Nanobody designs against the thioredoxin domain of human thioredoxin domain-containing protein 11

Target sequence: IPAKPPVSFFSLRSPVLDLFQGQLDYAEYVRRDSEVVLLFFYAPWCGQSIAARAEIEQAASRLSDQVLFVAINCWWNQGKCRKQKHFFYFPVIYLYHRSFGPIEYKGPMSAVYIEKFVRRVMK

Starting nanobody, numbered sequentially along the chain: QVQLQESGGGLVQAGGSLRLSCTTSGFTSGIFDMSWFRQAPGEEREFVGAIFQKSGSTYYADSVKGRFTISRDNAKNTFYLQMNSLKTEDTAVYYCAALVIYRRGGRIVGHEWYWGQGTQVTVSS

Structure prediction before any mutation:
């Protein structure tokens, strides 16, 4: 029996670009061509990822003119992200800036704090 | 309404070349990039390369870098993947894809992936 393909975690109306098949190499291509990208690594079953979904979406709606928000399913066994990253917890959030290296966000999973973090990094 | 159609696949000997075409129709605006992906039997769909609409920059997966080239002809609404020095591991169904990002006042209000039906490339030894 063929494995069921994963479904999207964010809707098509979301400002978050959802790579729900774990297309890690595409995510890295987008990151290298964009000035500022927030990567949100999730597992669709994870309660903390599910709770963060609305907060990430809210932050993205306020920041998407300056920051590209990209979510990636890192649990689907056939996806590149699952095969290559081996995260032990979810969600994982990185902010990538062209001028300086990536920074992991470890603060509260709240749109307000995520927005403050992003704006602080962007100066 | 929006459509992508691949063509140009086929059987080729290792070391040979092949050019794939992707003809687009129905796009109004908002294309972020055009990409090529491939999928071998039992494997995930793998990114091959892309061209960003805004910058015109091209990017390639490490496995094809230096051998594959993406180009476009806007007059023909066609994107190309020139594949040189083909290897048996390049055997796959190749898909053309477009990512469209919808904006209002500079802010993203949505996005959509459009995929072609795929074209088979088989590289024999």
């Amino acid at each position: 029996i063929p494995a069921k393909p994963p479904v999207s975690f964010f809707s098509l109306r979301s400002p978050v670009l959802d790579l729900f098949q774990g297309q890690l190499d595409y995510a890295e291509y987008v990151r290298r061509d964009s000035e500022v990208v927030l990567l949100f690594f999730y597992a669709p079953w994870c309660g903390q990822s599910i709770a963060a979904r609305a907060e990430i979406e809210q932050a993205a709606s306020r920041l998407s003119d300056q920051v590209l928000f990209v979510a990636i399913n890192c649990w689907w066994n056939q996806g590149k992200c699952r095969k290559q990253k081996h995260f032990f917890y979810f969600p994982v959030i990185y902010l990538y800036h062209r001028s300086f290296g990536p920074i992991e966000y470890k603060g509260p999973m709240s749109a307000v704090y995520i927005e403050k973090f992003v704006r602080r990094v962007m100066k | 309404q929006v459509q992508l159609q691949e063509s140009g696949g086929g059987l080729v000997q290792a070391g040979g070349s092949l050019r794939l075409s992707c003809t687009t129709s129905g796009f109004t605006s908002g294309i972020f990039d055009m990409s090529w992906f491939r999928q071998a039997p039992g494997e995930e769909r793998e990114f091959v390369g892309a061209i960003f609409q805004k910058s015109g920059s091209t990017y390639y997966a490490d496995s094809v870098k230096g051998r594959f080239t993406i180009s476009r002809d806007n007059a023909k609404n066609t994107f190309y993947l020139q594949m040189n020095s083909l290897k048996t591991e390049d055997t796959a169904v190749y898909y053309c894809a477009a990512l469209v990002i919808y904006r209002r006042g500079g802010r993203i209000v949505g996005h959509e992936w459009y995929w072609g039906q795929g074209t088979q490339v088989t590289v024999s030894s």

All structures and binding changes described here are computational predictions, not experimental observations.

Design 1 makes His111Phe + Trp113Phe in the binder's CDR3. His111 lies against target Leu17 and shares a backbone hydrogen bond with target Leu12, while Trp113 rests on target Tyr26. The pair is expected to enhance affinity, and this becomes the working design. Phe111 gives up the backbone bond but settles among target Pro15, Val16, Leu17 and Leu68, and Phe113 stays on Tyr26. Fuller coverage of that nonpolar patch is a likely reason, though neither edit is tested alone.

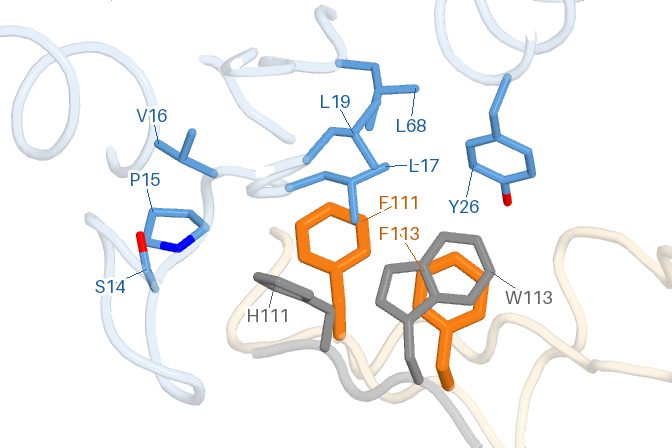
His111Phe + Trp113Phe near target Pro15, Val16, Leu17, Tyr26 and Leu68, with old side chains gray, new ones orange and target residues blue. Throughout, dashed lines are the polar contacts of just the one model drawn; the text counts only contacts that most of the models share.

Design 2 adds Gln53Arg + Ser57Asn + Val109Ile. In CDR2, Gln53 has no lasting contact and Ser57 hydrogen-bonds to target Asp33. In CDR3, Val109 grazes target Arg13 and Ser14. The calculation favors the set, which is carried forward. The new side chains behave much like the old ones. The backbone of binder Tyr60 gains a hydrogen bond to target Tyr29, but other interactions lapse, so the contacts offer no clear explanation.

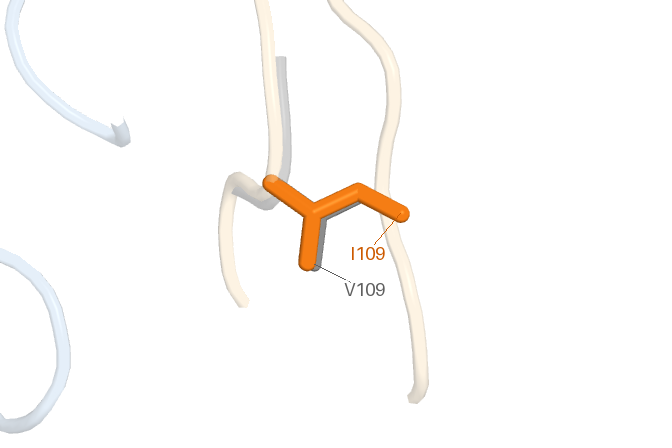
Val109Ile, with no target residue near enough to be drawn.

Design 3 tries Ser55Thr + Asn57Arg + Ile108Thr. Ser55 and Asn57 both hydrogen-bond to target Asp33, and Ile108 in CDR3 lies against target Pro15 and Ser64. The combination is expected to reduce affinity and is dropped. Arg57 forms a salt bridge with target Asp33, but binder Thr55 and Tyr59 no longer bond to it. Thr108 keeps only a backbone bond to target Ser64. The salt bridge apparently cannot repay the lost hydrogen bonds and packing.

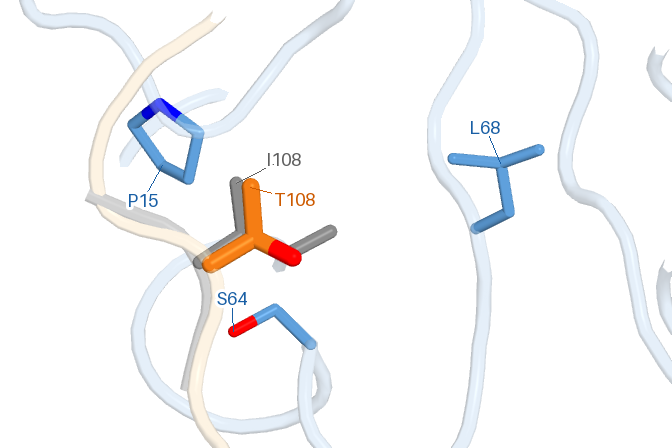
Ile108Thr beside target Pro15, Ser64 and Leu68.

Design 4 is Gly110Ser + Phe113Met. Gly110 brushes the target loop from Leu12 to Ser14, and Phe113 contacts target Leu19 and Tyr26. The edits are predicted to be tolerated without gain, so the working design stands. Ser110 remains peripheral, and Met113 keeps the Tyr26 contact, suggesting that a ring is not essential at binder position 113.

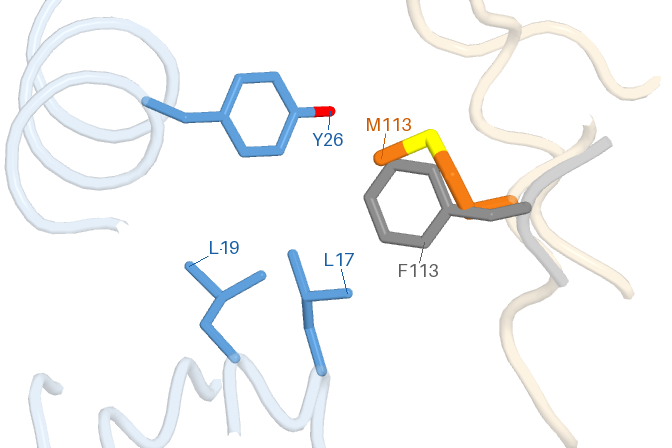
Phe113Met with target Leu17, Leu19 and Tyr26.

Design 5 restores starting residues through Asn57Ser + Phe111His + Phe113Trp. Asn57 bonds to target Asp33, Phe111 covers the patch around target Val16 and Leu68, and Phe113 touches target Leu19 and Tyr26. The calculation strongly disfavors this design, and it is discarded. Ser57 makes only glancing contact, and Trp113 misses Leu19. His111 bonds to the target backbone at Leu12 and Ser14 but leaves Pro15, Val16 and Leu68. Reduced nonpolar burial and a looser hold on target Asp33 may both contribute.

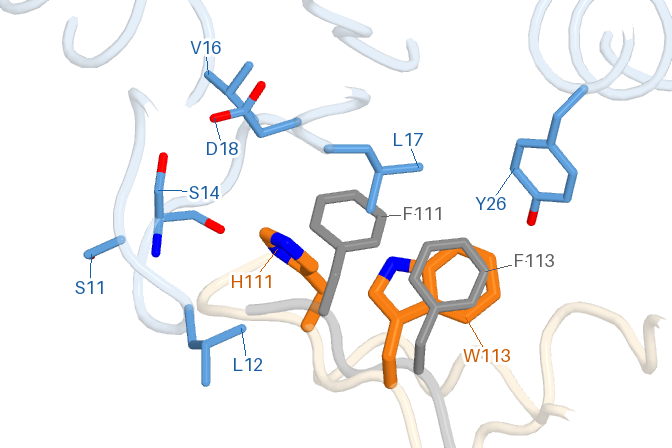
Phe111His + Phe113Trp among target Leu12, Ser14, Val16, Leu17 and Tyr26.

Design 6 pairs Asn57Asp + Phe111Tyr, again altering a hydrogen-bond partner of target Asp33 and the ring on the nonpolar patch. It is predicted to be severely damaging and is not kept. Tyr111 preserves the packing of phenylalanine. Asp57, however, puts a negative charge beside target Asp33, and binder Ser55 loses its bond to that residue. Repulsion between the carboxylates is the likeliest cause.

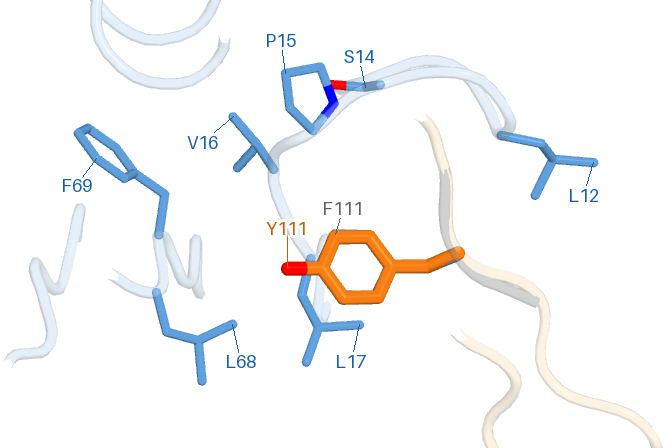
Phe111Tyr with target Leu12, Pro15, Val16, Leu17 and Leu68.

Design 7 carries Phe52Tyr + Leu99Lys + Arg103Leu. Phe52 in CDR2 sits on a target helix at Tyr29, Val30 and Asp33. In CDR3, Leu99 touches target Leu17, and Arg103 just reaches target Ser64. The set is disfavored by the calculation and left behind. Tyr52 bonds to the backbone of target Tyr29 but loses Val30, Lys99 still meets Leu17, and Leu103 has no stable partner. Uncovering Val30 or placing a charge beside a leucine could each be costly.

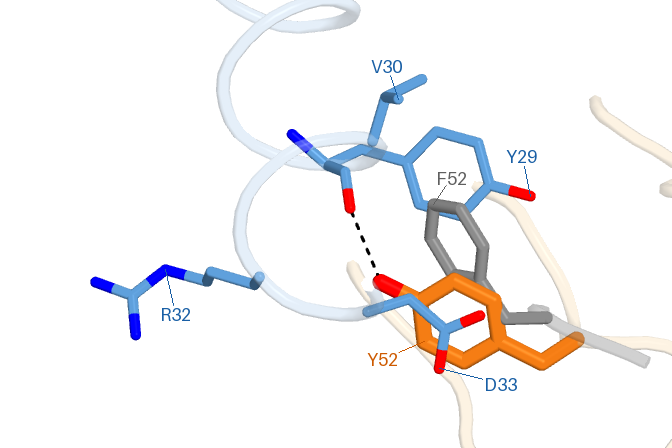
Phe52Tyr against target Tyr29, Val30, Arg32 and Asp33.

Design 8 introduces Asp33Ser + Met34Leu + Thr58Ile. The binder's own Asp33, in CDR1, leans on target Tyr26 and hydrogen-bonds to it, whereas Met34 and Thr58 make no persistent contact. The edits are predicted to be slightly advantageous and enter the working design. Ser33 keeps the hydrogen bond, binder Leu99 now also reaches Tyr26, and Leu34 and Ile58 stay off the target. A small neutral residue may ease packing around the tyrosine, but its share is not isolated.

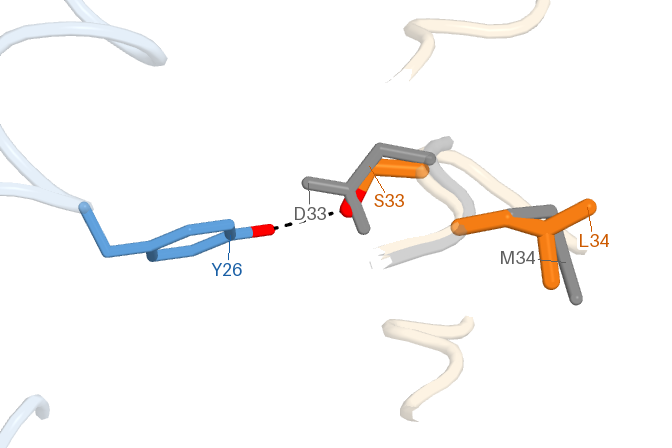
Asp33Ser + Met34Leu near target Tyr26.

Design 9 tests Phe52Met + Glu112Phe. Phe52 spans target Tyr29, Val30 and Asp33, while Glu112 in CDR3 has no regular partner. Affinity is expected to fall, and the working design is unchanged. Met52 reaches the same residues and Phe112 adds contact with target Leu12, so the contacts do not explain the loss. Possibly a flat, rigid ring fits the helix better than a flexible chain.

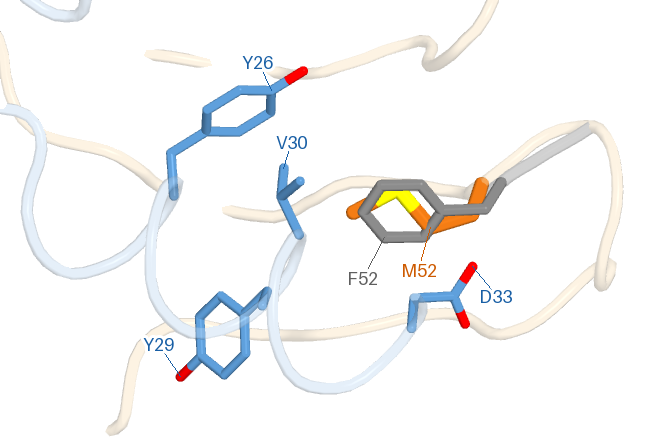
Phe52Met with target Tyr26, Tyr29, Val30 and Asp33.

Design 10 combines Ser33Val + Phe111Trp + Phe113Asp. Ser33 and Phe113 both engage target Tyr26, and Phe111 occupies the nonpolar patch. The calculation is indifferent to the set, which is not adopted. Val33 cannot make the side-chain hydrogen bond, and Asp113 disengages. Trp111 lies on target Leu17 and Leu68 and bonds to the backbone of Leu12 and Pro15. It may offset the losses at Tyr26, or those contacts may matter little.

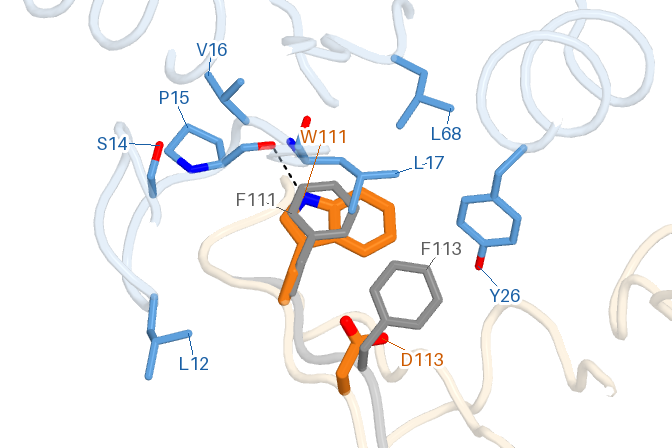
Phe111Trp + Phe113Asp near target Leu12, Pro15, Leu17, Tyr26 and Leu68.

Design 11 is the single edit Ile108Lys. Ile108 rests against target Pro15 and Ser64, with its backbone bonded to Ser64. Lysine is predicted to be tolerated but no better, so isoleucine stays. Lys108 retains that bond, adds one to the Ser64 backbone and shifts its packing to target Leu68. Its long aliphatic stem probably substitutes for isoleucine.

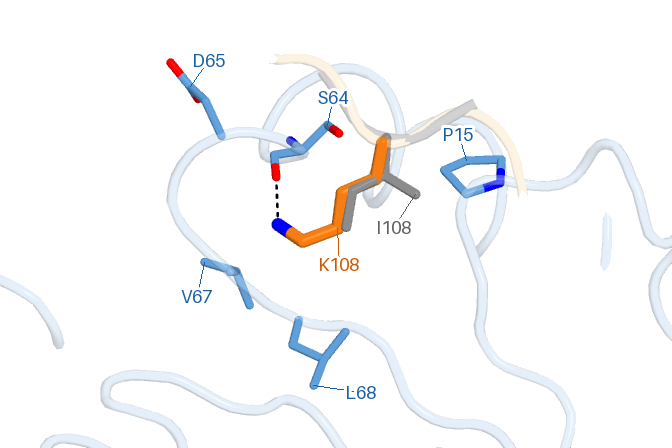
Ile108Lys beside target Pro15, Ser64, Asp65 and Leu68.

Design 12 makes Ser55Arg + Arg107Tyr + Ile109Asp. Ser55 bonds to target Asp33, Arg107 skims target Ser61 and Ser64, and Ile109 lightly touches the loop around target Arg13. Affinity is expected to stay about level, and the edits are set aside. Arg55 and Asp109 form salt bridges with target Glu35 and Arg13, respectively, and Tyr107 meets target Asp65. Exposed ion pairs often yield little because they must shed water, and Arg55 also approaches the like charge of target Arg98, which may cancel any benefit.

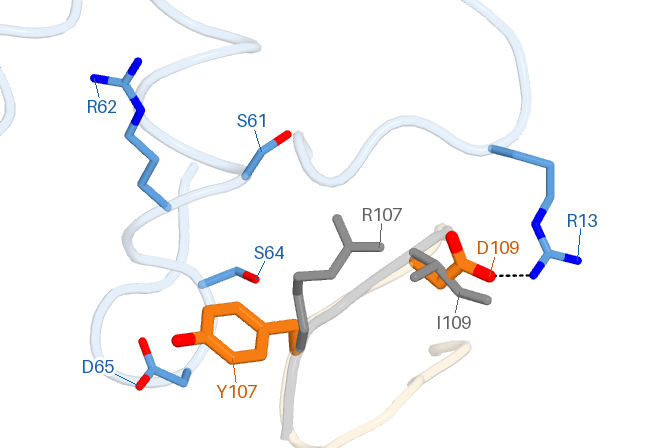
Arg107Tyr + Ile109Asp with target Arg13, Ser61, Ser64 and Asp65.

Design 13 tries Phe52Val + Gly106Tyr + Glu112Met. Phe52 lies on the target helix, Gly106 grazes target Ser64 and Asp65, and Glu112 is unengaged. The set is predicted to be damaging and is dropped. Tyr106 and Met112 gain no firm contact. Val52 keeps target Tyr29 and Asp33, but both it and binder Phe32 lose target Val30. Valine is probably too short to replace the ring.

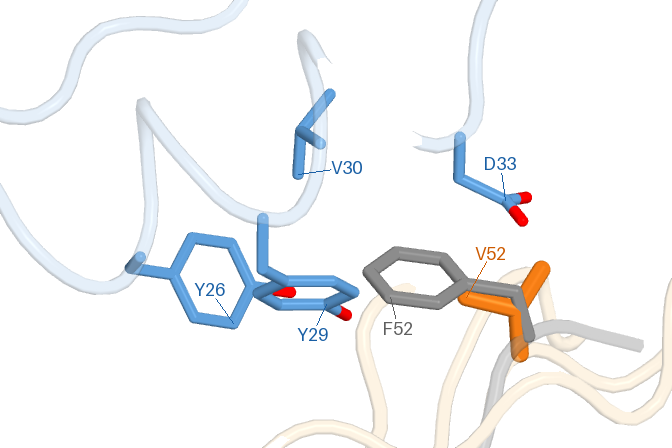
Phe52Val facing target Tyr26, Tyr29, Val30 and Asp33.

Design 14 is Ile109Leu + Phe111Tyr. Ile109 sits at the edge of the target's Leu12 to Ser14 loop, and Phe111 covers the adjacent patch. The calculation neither favors nor disfavors the pair, and the working design holds. Leu109 makes a backbone bond with target Ser14. Tyr111 keeps the ring's packing and adds a backbone bond with target Leu12. This tolerance points to Asn57Asp as the main liability in design 6.

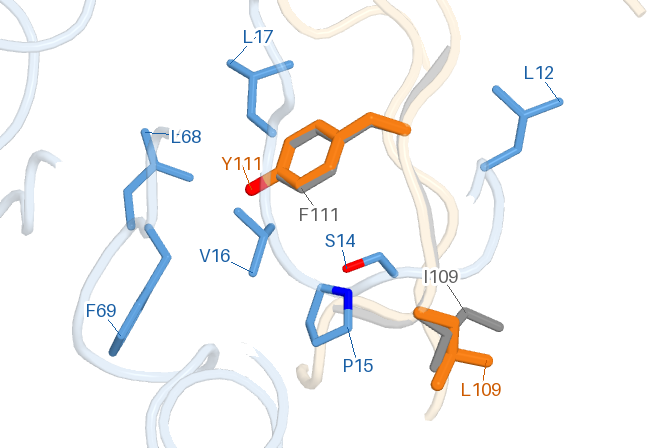
Ile109Leu + Phe111Tyr among target Leu12, Ser14, Pro15, Leu17 and Leu68.

Design 15 makes only Ile101Val, at a CDR3 position with no sustained target contact. The edit is expected to enhance affinity and joins the working design. Val101 also stays off the target, although binder Glu112 now lies against target Leu12. Direct contact cannot explain the gain, but the smaller side chain may let the loop settle differently.

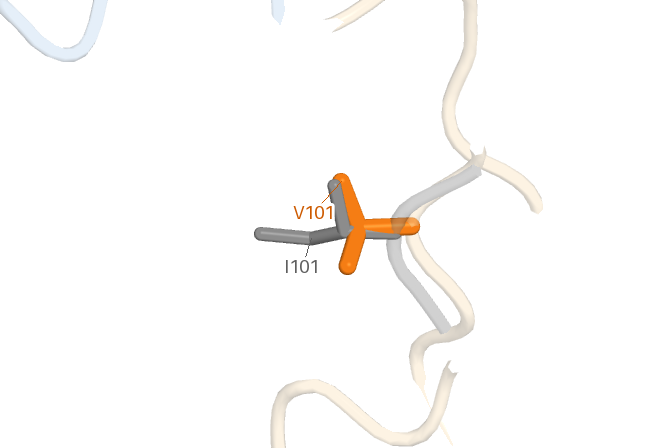
Ile101Val, with no target residue close enough to appear.

Design 16 tests Tyr102Glu + Gly110Tyr in CDR3. Tyr102 brushes target Arg13, and Gly110 passes lightly along target Leu12 to Pro15. The pair is predicted to be neutral and is not retained. Glu102 finds no partner. Tyr110 hydrogen-bonds to target Arg13 and lies against it and Ser14, but binder Phe111 loses target Val16 and binder Phe32 loses target Leu68. The gains and losses plausibly balance.

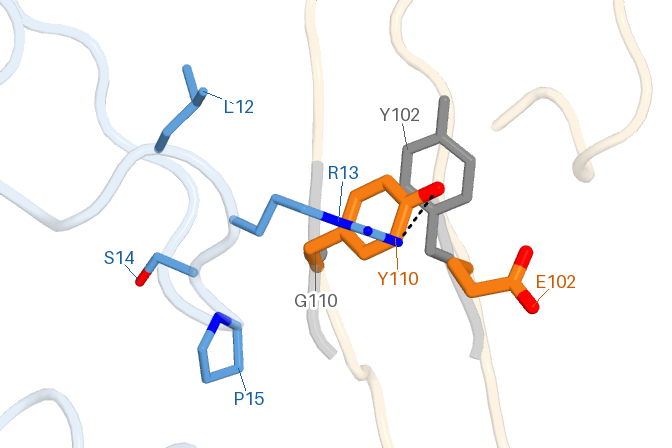
Tyr102Glu + Gly110Tyr near target Leu12, Arg13, Ser14 and Pro15.

The best overall is design 15, which also inherits the edits of designs 1, 2 and 8. The calculation strongly favors it over the starting nanobody, and its interface is modelled with confidence.

Its sequence: QVQLQESGGGLVQAGGSLRLSCTTSGFTSGIFSLSWFRQAPGEEREFVGAIFRKSGNIYYADSVKGRFTISRDNAKNTFYLQMNSLKTEDTAVYYCAALVVYRRGGRIIGFEFYWGQGTQVTVSS

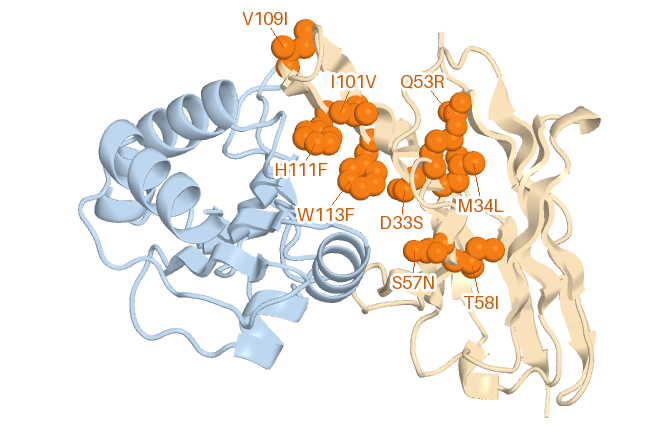
The whole final complex, with the target pale blue, the binder pale orange and side chains that differ from the start as orange spheres.

Against this target, the predictions favor a binder that covers nonpolar surface and offers neutral hydrogen-bond donors to target Asp33. Binder position 111 suits a large aromatic residue on target Pro15, Val16, Leu17 and Leu68. Phenylalanine serves, tyrosine and tryptophan are tolerated in combination with other edits, and histidine accompanies poorer predictions. On the helix bearing target Tyr29 and Val30, binder Phe52 appears preferred, since every design replacing it is disfavored, though none changes it alone. Binder Ser55, Asn57 and Tyr59 supply the donors to target Asp33.

Around target Tyr26, the favored binder has a small polar Ser33 and hydrophobic Phe37, Phe47, Leu99 and Phe113, with position 113 fairly permissive. Binder position 108 bonds to target Ser64 through its backbone and accepts isoleucine or lysine, and valine is favored over isoleucine at 101. The predictions argue against an acidic residue at binder position 57, against thinning the hydrogen bonds to target Asp33, and against uncovering target Val30. Extra salt bridges at the rim bring no clear predicted gain.